Mutational analysis of a nanobody designed against ribosomal protein L24

The target is ribosomal protein L24 from Agaricomycotina, a component of the large ribosomal subunit, although the sequence used may represent only one domain. The binding site comprises the helical residues K7 and E8, the strand residues E25, L27, I28, G35, R36, E37, V75, T77 and N78, and the loop residues V29, K34, E53 and R54. All structures and binding outcomes described here are computed rather than measured.

Target sequence: MSSPLSKELRSKHTTRSLPIRKDDEVLIVRGKYKGREGKVTQVYRKKWVIHVERVHVEKSNAATVPVGIHPSNVVITNLKLDSDRRAILERKGSKESAKTEKKESGDVEMVE

Starting nanobody sequence: EVQLVESGGGLVQAGGSLRLSCVASGITDPNAAMAWYRQPPGNERDWVATIRYSIRVYADSVKGRFTVSRDNAKNTLYLQMNSLEPEDTATYYCWDFKNYIWGQGTLVTVSS

Predicted structure:
């Protein structure tokens, strides 16, 4: 479940995409909510959607619920970094410096 | 404290052009996403365009006519509006996704 990185992040980390994680910042580039930017609050791998901070719909009873956003509709604009993710990026960066590659990362931060 | 001040609005004939500016003051983050919104008379505030880094996203109603840009050295967000039509008449607001603040707005009136 991966999303493309911004051009700036692609240059910095020499990779084109990563599996999306909670606390990454994303810009929505397609769909009804296009133009909104926010932090990922939840990732639902089985449903293939994410929730983005402050992206909700209001129900008729004035309650708000988060909107499911498909990862293909967002671009990662800031990465949540920890030691596991830095290791993934370093490994992919070594590999990517010799060629262009997309959607190569596995879901490494799941279990270590 | 971050403050946003829009300028460049005015009266223009249909088919004309205007360039809006939004100057940010205070402690700013040049990497934060920023956006333009507009509020037509008697209507809700609508999203117009968002920029973060090199990513520029536009509402369908303005795509091809409007260009958002940013000068980080001047802490200024721009909106170049071409081929203006009466339906573009609105108060235009600048939005900062880091600080969640609006500017005061600048009025654009497009006459036929």
């Amino acid at each position: 479940m991966s999303s493309p990185l911004s051009k700036e992040l692609r240059s910095k980390h020499t990779t084109r995409s990563l599996p999306i994680r909670k606390d990454d910042e994303v810009l929505i580039v397609r769909g009804k909510y296009k133009g909104r930017e926010g932090k990922v609050t939840q990732v639902y791998r089985k449903k293939w959607v994410i929730h983005v901070e402050r992206v909700h719909v209001e129900k008729s009873n004035a309650a708000t619920v988060p909107v499911g956003i498909h990862p293909s509709n967002v671009v990662i604009t800031n990465l949540k970094l920890d030691s596991d993710r830095r290791a993934i990026l370093e490994r992919k960066g070594s590999k990517e410096s010799a060629k262009t590659e997309k959607k190569e990362s596995g879901d490494v931060e799941m279990v270590e | 404290e971050v403050q946003l001040v829009e300028s460049g609005g005015g009266l223009v004939q249909a088919g004309g052009s205007l360039r809006l500016s939004c100057v940010a003051s205070g402690i700013t983050d040049p990497n934060a996403a920023m956006a333009w919104y507009r509020q037509p008379p008697g209507n809700e505030r609508d999203w117009v365009a968002t920029i973060r880094y090199s990513i520029r996203v536009y509402a369908d109603s303005v795509k091809g006519r409007f260009t958002v840009s940013r000068d980080n050295a001047k802490n200024t967000l721009y909106l170049q509006m071409n081929s203006l039509e009466p339906e573009d008449t609105a108060t235009y607001y600048c939005w900062d996704f880091k600080n969640y603040i609006w500017g005061q707005g600048t009025l654009v009136t497009v006459s036929s």

Residues are numbered sequentially along each chain, without an antibody numbering scheme. In the starting model, the nanobody's CDR2 lies across target L27, V29, V75 and T77, its CDR1 and CDR3 meet target E37, and its framework residues W47 and D60 engage target K34. Every mutation is in the nanobody, and each variant is compared with the parent sequence, meaning the best design up to that point.

The CDR2 mutation Y53G shifts predicted binding upward. The tyrosine rests against target E8 and T77, whereas glycine only grazes E8, and nanobody I55 also loses contact with target S6. These losses do not explain the gain, though glycine may let the loop settle more comfortably. Y53G is carried forward.

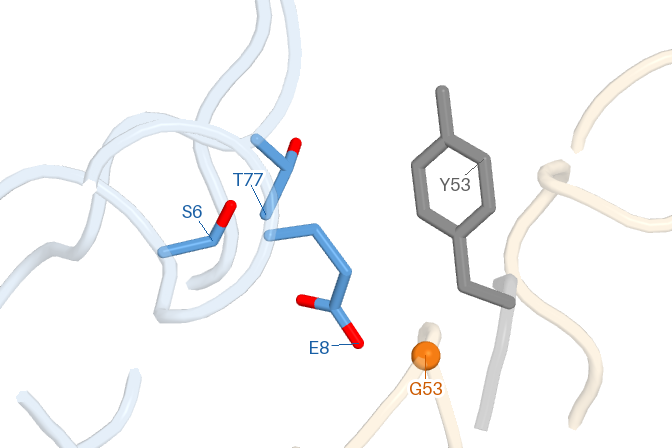
Y53G near target S6, E8 and T77, with the old side chain in gray, the new one in orange and target residues in blue. Each close-up shows one of several predicted models, with close polar atoms joined by dashes; a bond that most other predictions lack is treated as absent in the text.

With R52N, also in CDR2, predicted engagement of the target intensifies. Arginine forms salt bridges with target E25 and E37 and hydrogen bonds with T77. Asparagine gives these up but hydrogen-bonds to E37 and still lies against T77, while the backbone of nanobody A33 gains a hydrogen bond to E37. A compact polar residue may allow a closer fit around this glutamate. R52N joins the parent sequence.

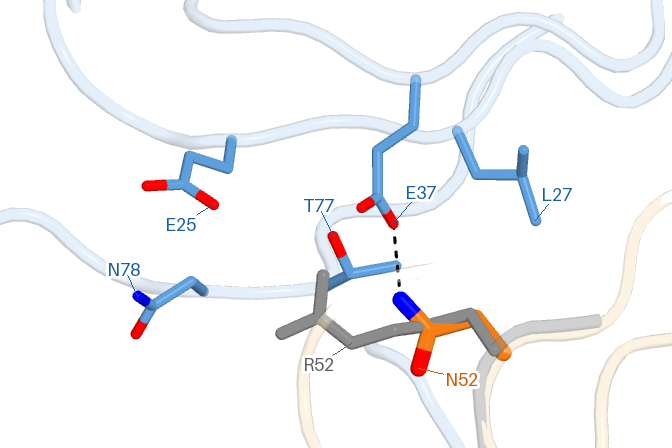
R52N with target E25, L27, E37 and T77.

The variant combining A32K and A33N in CDR1 with F97W and Y100E in CDR3 looks like a large step backward in the predictions. K32 finds no stable partner, and N33 hydrogen-bonds to target E37, but the backbone bond made by alanine is gone. W97 keeps the phenylalanine's contact with target R36 and loses that with E37. E100 turns a packing contact with target R54 into a salt bridge, which is not enough to rescue the combination.

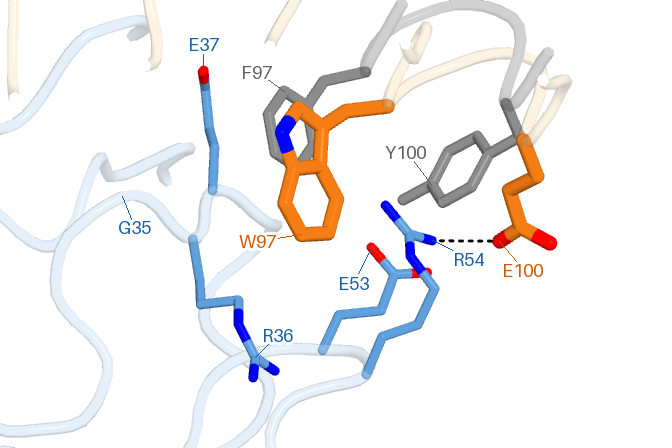
F97W and Y100E with target R36, E37 and R54.

For N52S, G53L, F97E and Y100W together, the predicted direction is downward. S52 retains the hydrogen bond to target E37 but touches L27 instead of T77, L53 restores contacts with E8 and T77, and W100 stays against R54. E97 loses target R36 and sets a negative charge beside E37, a plausible liability, although no mutation is isolated.

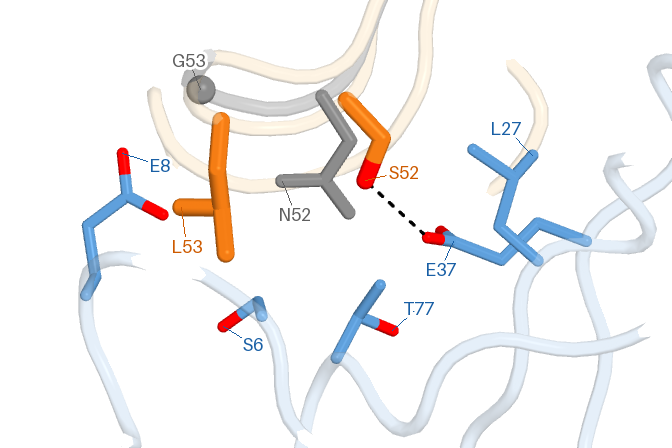
N52S and G53L with target E8, L27, E37 and T77.

Under the CDR1 mutation N31D, predicted engagement persists essentially unchanged. Asparagine only brushes target T77 and aspartate has no lasting contact, suggesting a peripheral position. The parent sequence is retained.

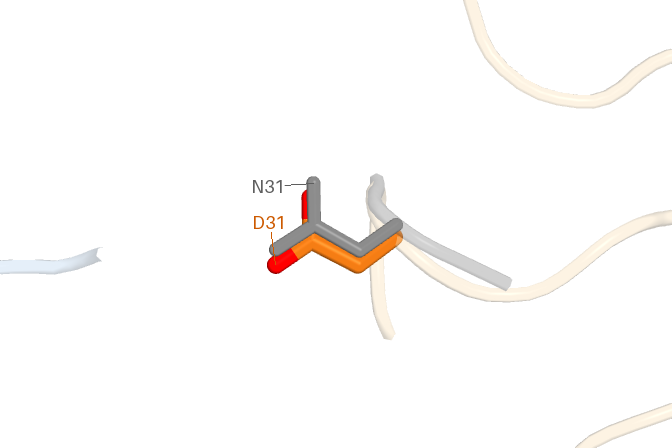
N31D, with no target residue close enough to be drawn.

The combination of A33Y, S54V, V57Q and F97N appears to be a severe setback for predicted binding. No reliable complex emerges, so the new contacts are unknown. The mutations enlarge the residue beside target E37, remove a hydroxyl near E8, and put polar amides where hydrocarbon side chains meet V29, K34 and R36. Any of these could contribute.

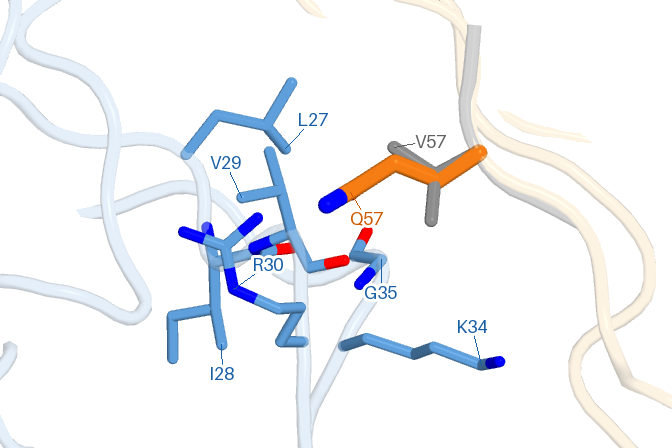
V57Q, laid onto the parent's pose, with target L27, V29 and K34.

T50I, G53T, I55F and Y100P together send predicted binding sharply downward. This variant also lacks a dependable pose. Isoleucine cannot reproduce the threonine's hydrogen bond to the backbone of target G35, and phenylalanine may crowd L27 and V75, but the two other mutations confound either explanation.

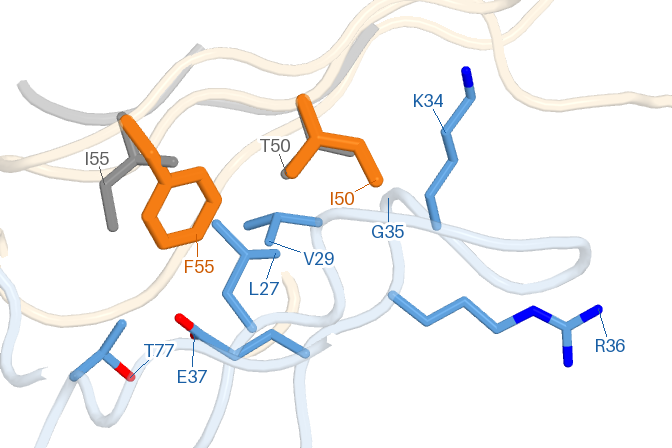
I55F and T50I, laid onto the parent's pose, with target L27, V29 and G35.

With A32T, N52Q, I55V and Y100N, predicted engagement wanes markedly. The binding geometry is unresolved. Although N52Q and I55V are chemically conservative, one lengthens the amide that bonds to target E37 and the other shortens the side chain covering L27 and V75. Their effects cannot be separated from those of the accompanying mutations.

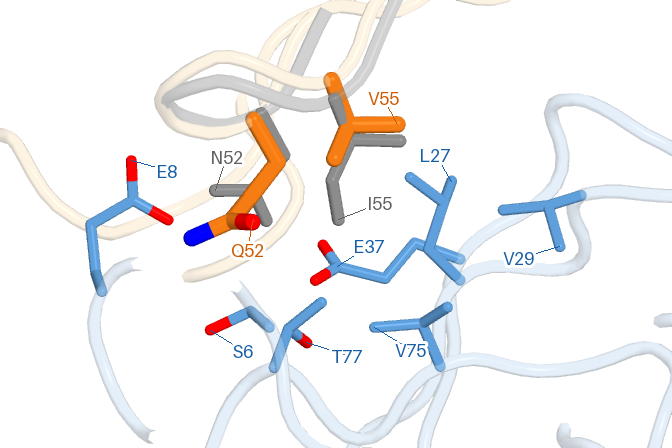
I55V and N52Q with target L27, E37, V75 and T77.

The single mutant A33Q looks far weaker than the parent sequence in the predictions. Alanine sits against target E37 and bonds to it through the backbone, whereas the glutamine variant cannot be placed with confidence. This close approach probably leaves little room for a longer side chain.

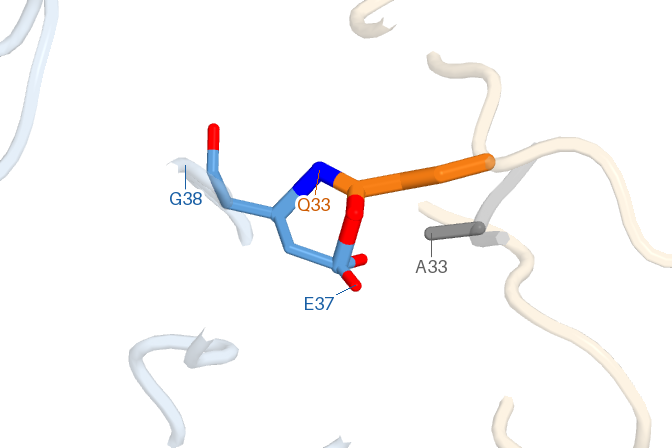
A33Q with target E37 and G38.

The CDR2 mutation Y58D moves predicted binding in neither direction. Both residues hydrogen-bond to target K34 through their backbone, which would explain why the side chain matters little. The mutation is not adopted here.

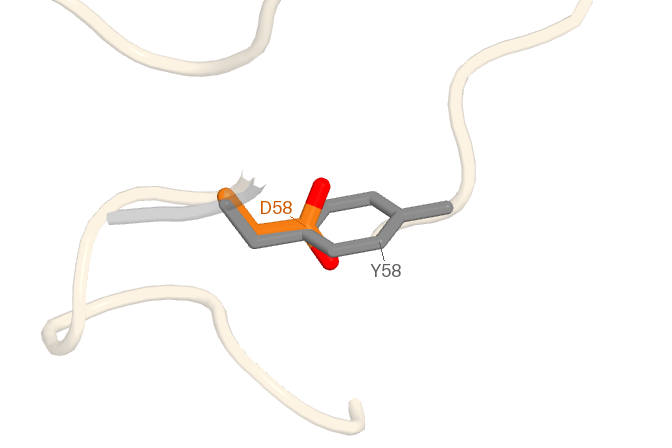
Y58D, with no target residue close enough to be drawn.

With F97S, modelled engagement weakens. Serine hydrogen-bonds to target E37 but loses the ring's contact with R36. Nanobody A33 and N52 also lose their hydrogen bonds to E37, and Y58 loses its bond to K34. The phenylalanine may therefore help to seat the wider interface.

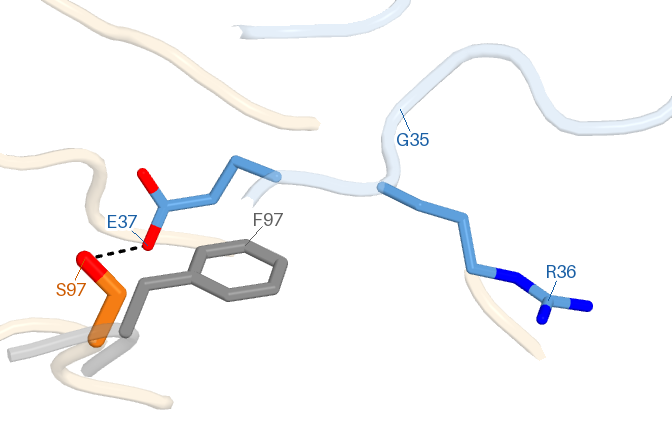
F97S with target G35, R36 and E37.

N52L looks like a step backward for predicted binding. Leucine keeps the contact with target T77 and adds one with L27, but cannot hydrogen-bond to E37. Given its similar size to asparagine, the loss of polarity beside the carboxylate is the likely cost.

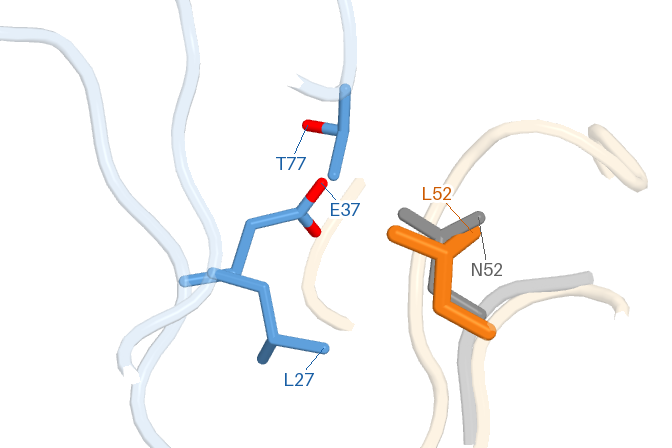
N52L with target L27, E37 and T77.

For F97L, the direction of predicted binding is downward. Leucine remains against target E37 but, like serine, no longer reaches R36. Hydrophobicity alone thus seems insufficient, and the flat phenyl ring appears better shaped to span both residues.

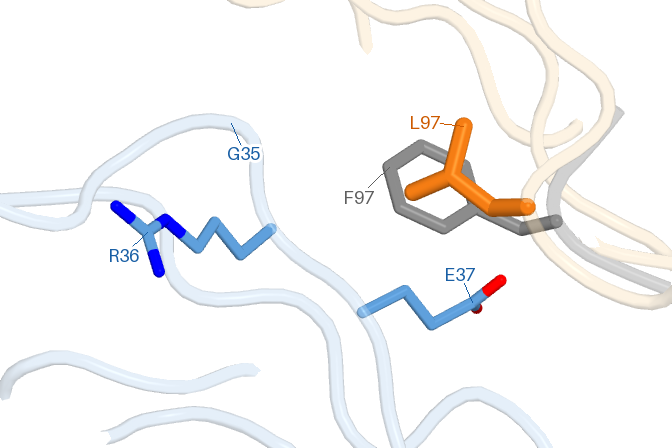
F97L with target G35, R36 and E37.

When N31D, I55L, Y58D and K98R are combined, predicted engagement strengthens. L55 keeps the isoleucine's contacts with target L27 and V75 and adds V29, while nanobody T50 gains contact with L27. In CDR3, R98 forms a salt bridge with target E25, where lysine has no consistent partner. D31 only skims T77 and N78, and D58 keeps the backbone bond to K34. Because N31D and Y58D are neutral individually, I55L and K98R are the likelier contributors, but neither is tested alone. All four enter the parent sequence.

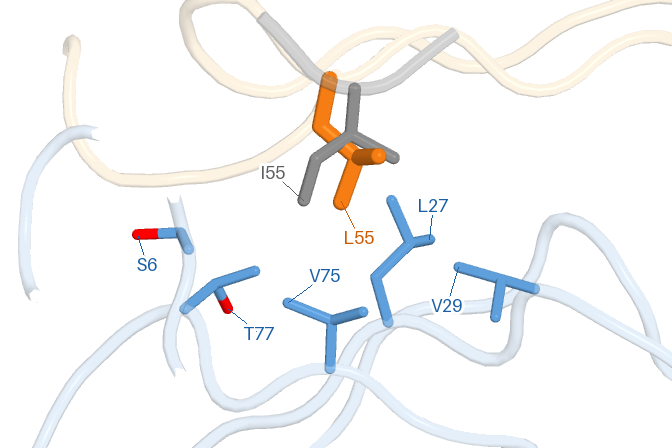
I55L with target L27, V29, V75 and T77.

A33R appears to be a major loss in predicted binding. The close contact of alanine with target E37 gives way to a complex with no trustworthy pose. Even a complementary charge is not accommodated, which supports the steric interpretation of A33Q.

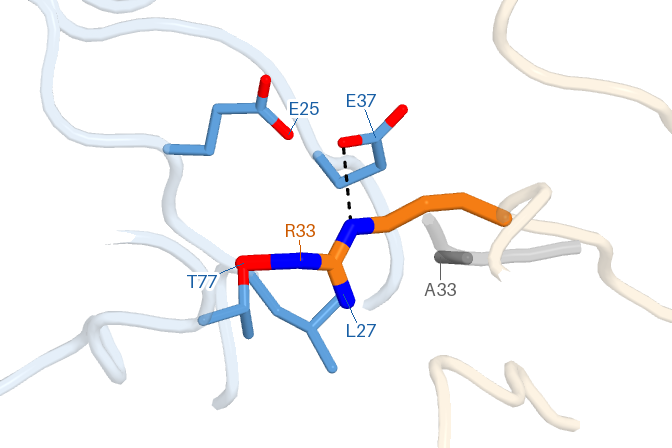
A33R with target E25, L27, E37 and T77.

Y100S produces no clear shift in predicted binding. Tyrosine lies against target R54 and serine scarcely reaches it, so this contact seems dispensable. The parent sequence keeps its tyrosine.

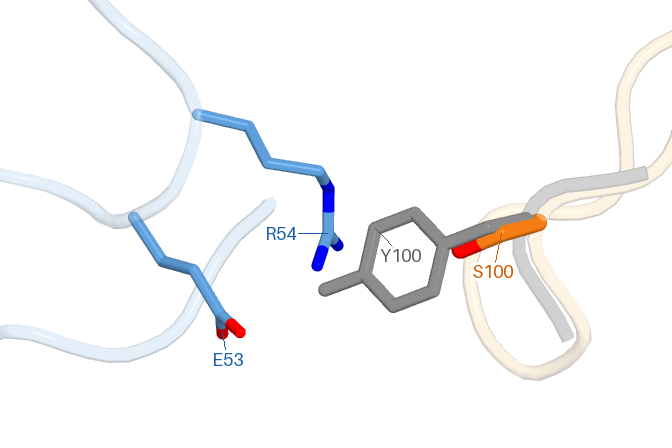
Y100S with target E53 and R54.

With A32P, A33D, N52Y and V57P, predicted engagement falls steeply. No credible pose is obtained. Aspartate would bring like charge toward target E37, tyrosine would replace the compact amide bonded to it, and the prolines could distort CDR1 and the CDR2 segment that meets L27, V29 and K34. The cause cannot be assigned to any one of them.

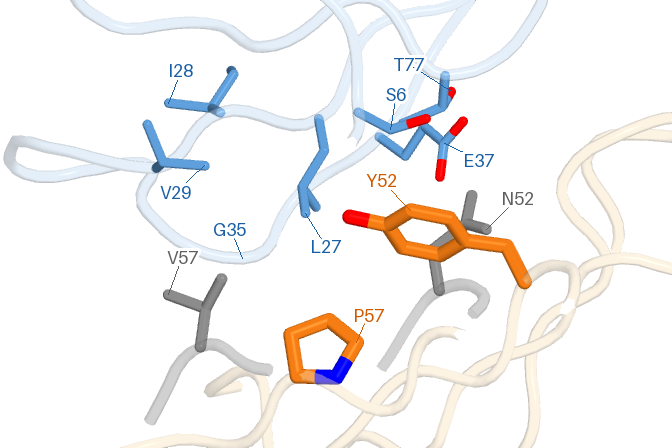
N52Y and V57P with target L27, V29, E37 and T77.

The best design overall carries N31D, R52N, Y53G, I55L, Y58D and K98R. It is predicted to bind far better than the starting nanobody, with moderate confidence in the modelled interface.

Final nanobody sequence: EVQLVESGGGLVQAGGSLRLSCVASGITDPDAAMAWYRQPPGNERDWVATINGSLRVDADSVKGRFTVSRDNAKNTLYLQMNSLEPEDTATYYCWDFRNYIWGQGTLVTVSS

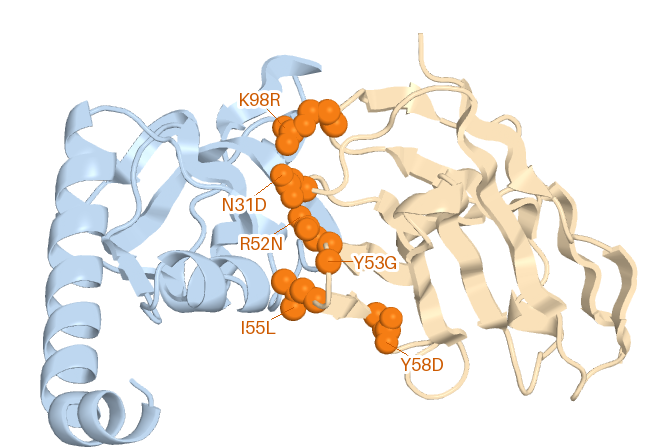
The final complex, with the target in pale blue, the nanobody in pale orange and side chains that differ from the start as orange spheres.

The predictions favor a close fit around target E37, supplied by a small alanine at nanobody position 33, a compact polar asparagine at 52 and a phenylalanine at 97 that also covers target R36. Glycine is preferred to tyrosine at 53. The best design covers the hydrophobic patch of target L27, V29 and V75 with aliphatic L55 and V57, and pairs R98 with target E25, although these features are not assessed individually. The same caution applies to nanobody W47, T50 and D60 at target K34 and G35, and to S54 at target E8. Positions 31, 58 and 100 tolerate the single mutations tested. The predictions disfavor larger residues at 33, arginine or leucine at 52, and replacement of the ring at 97 with a smaller side chain.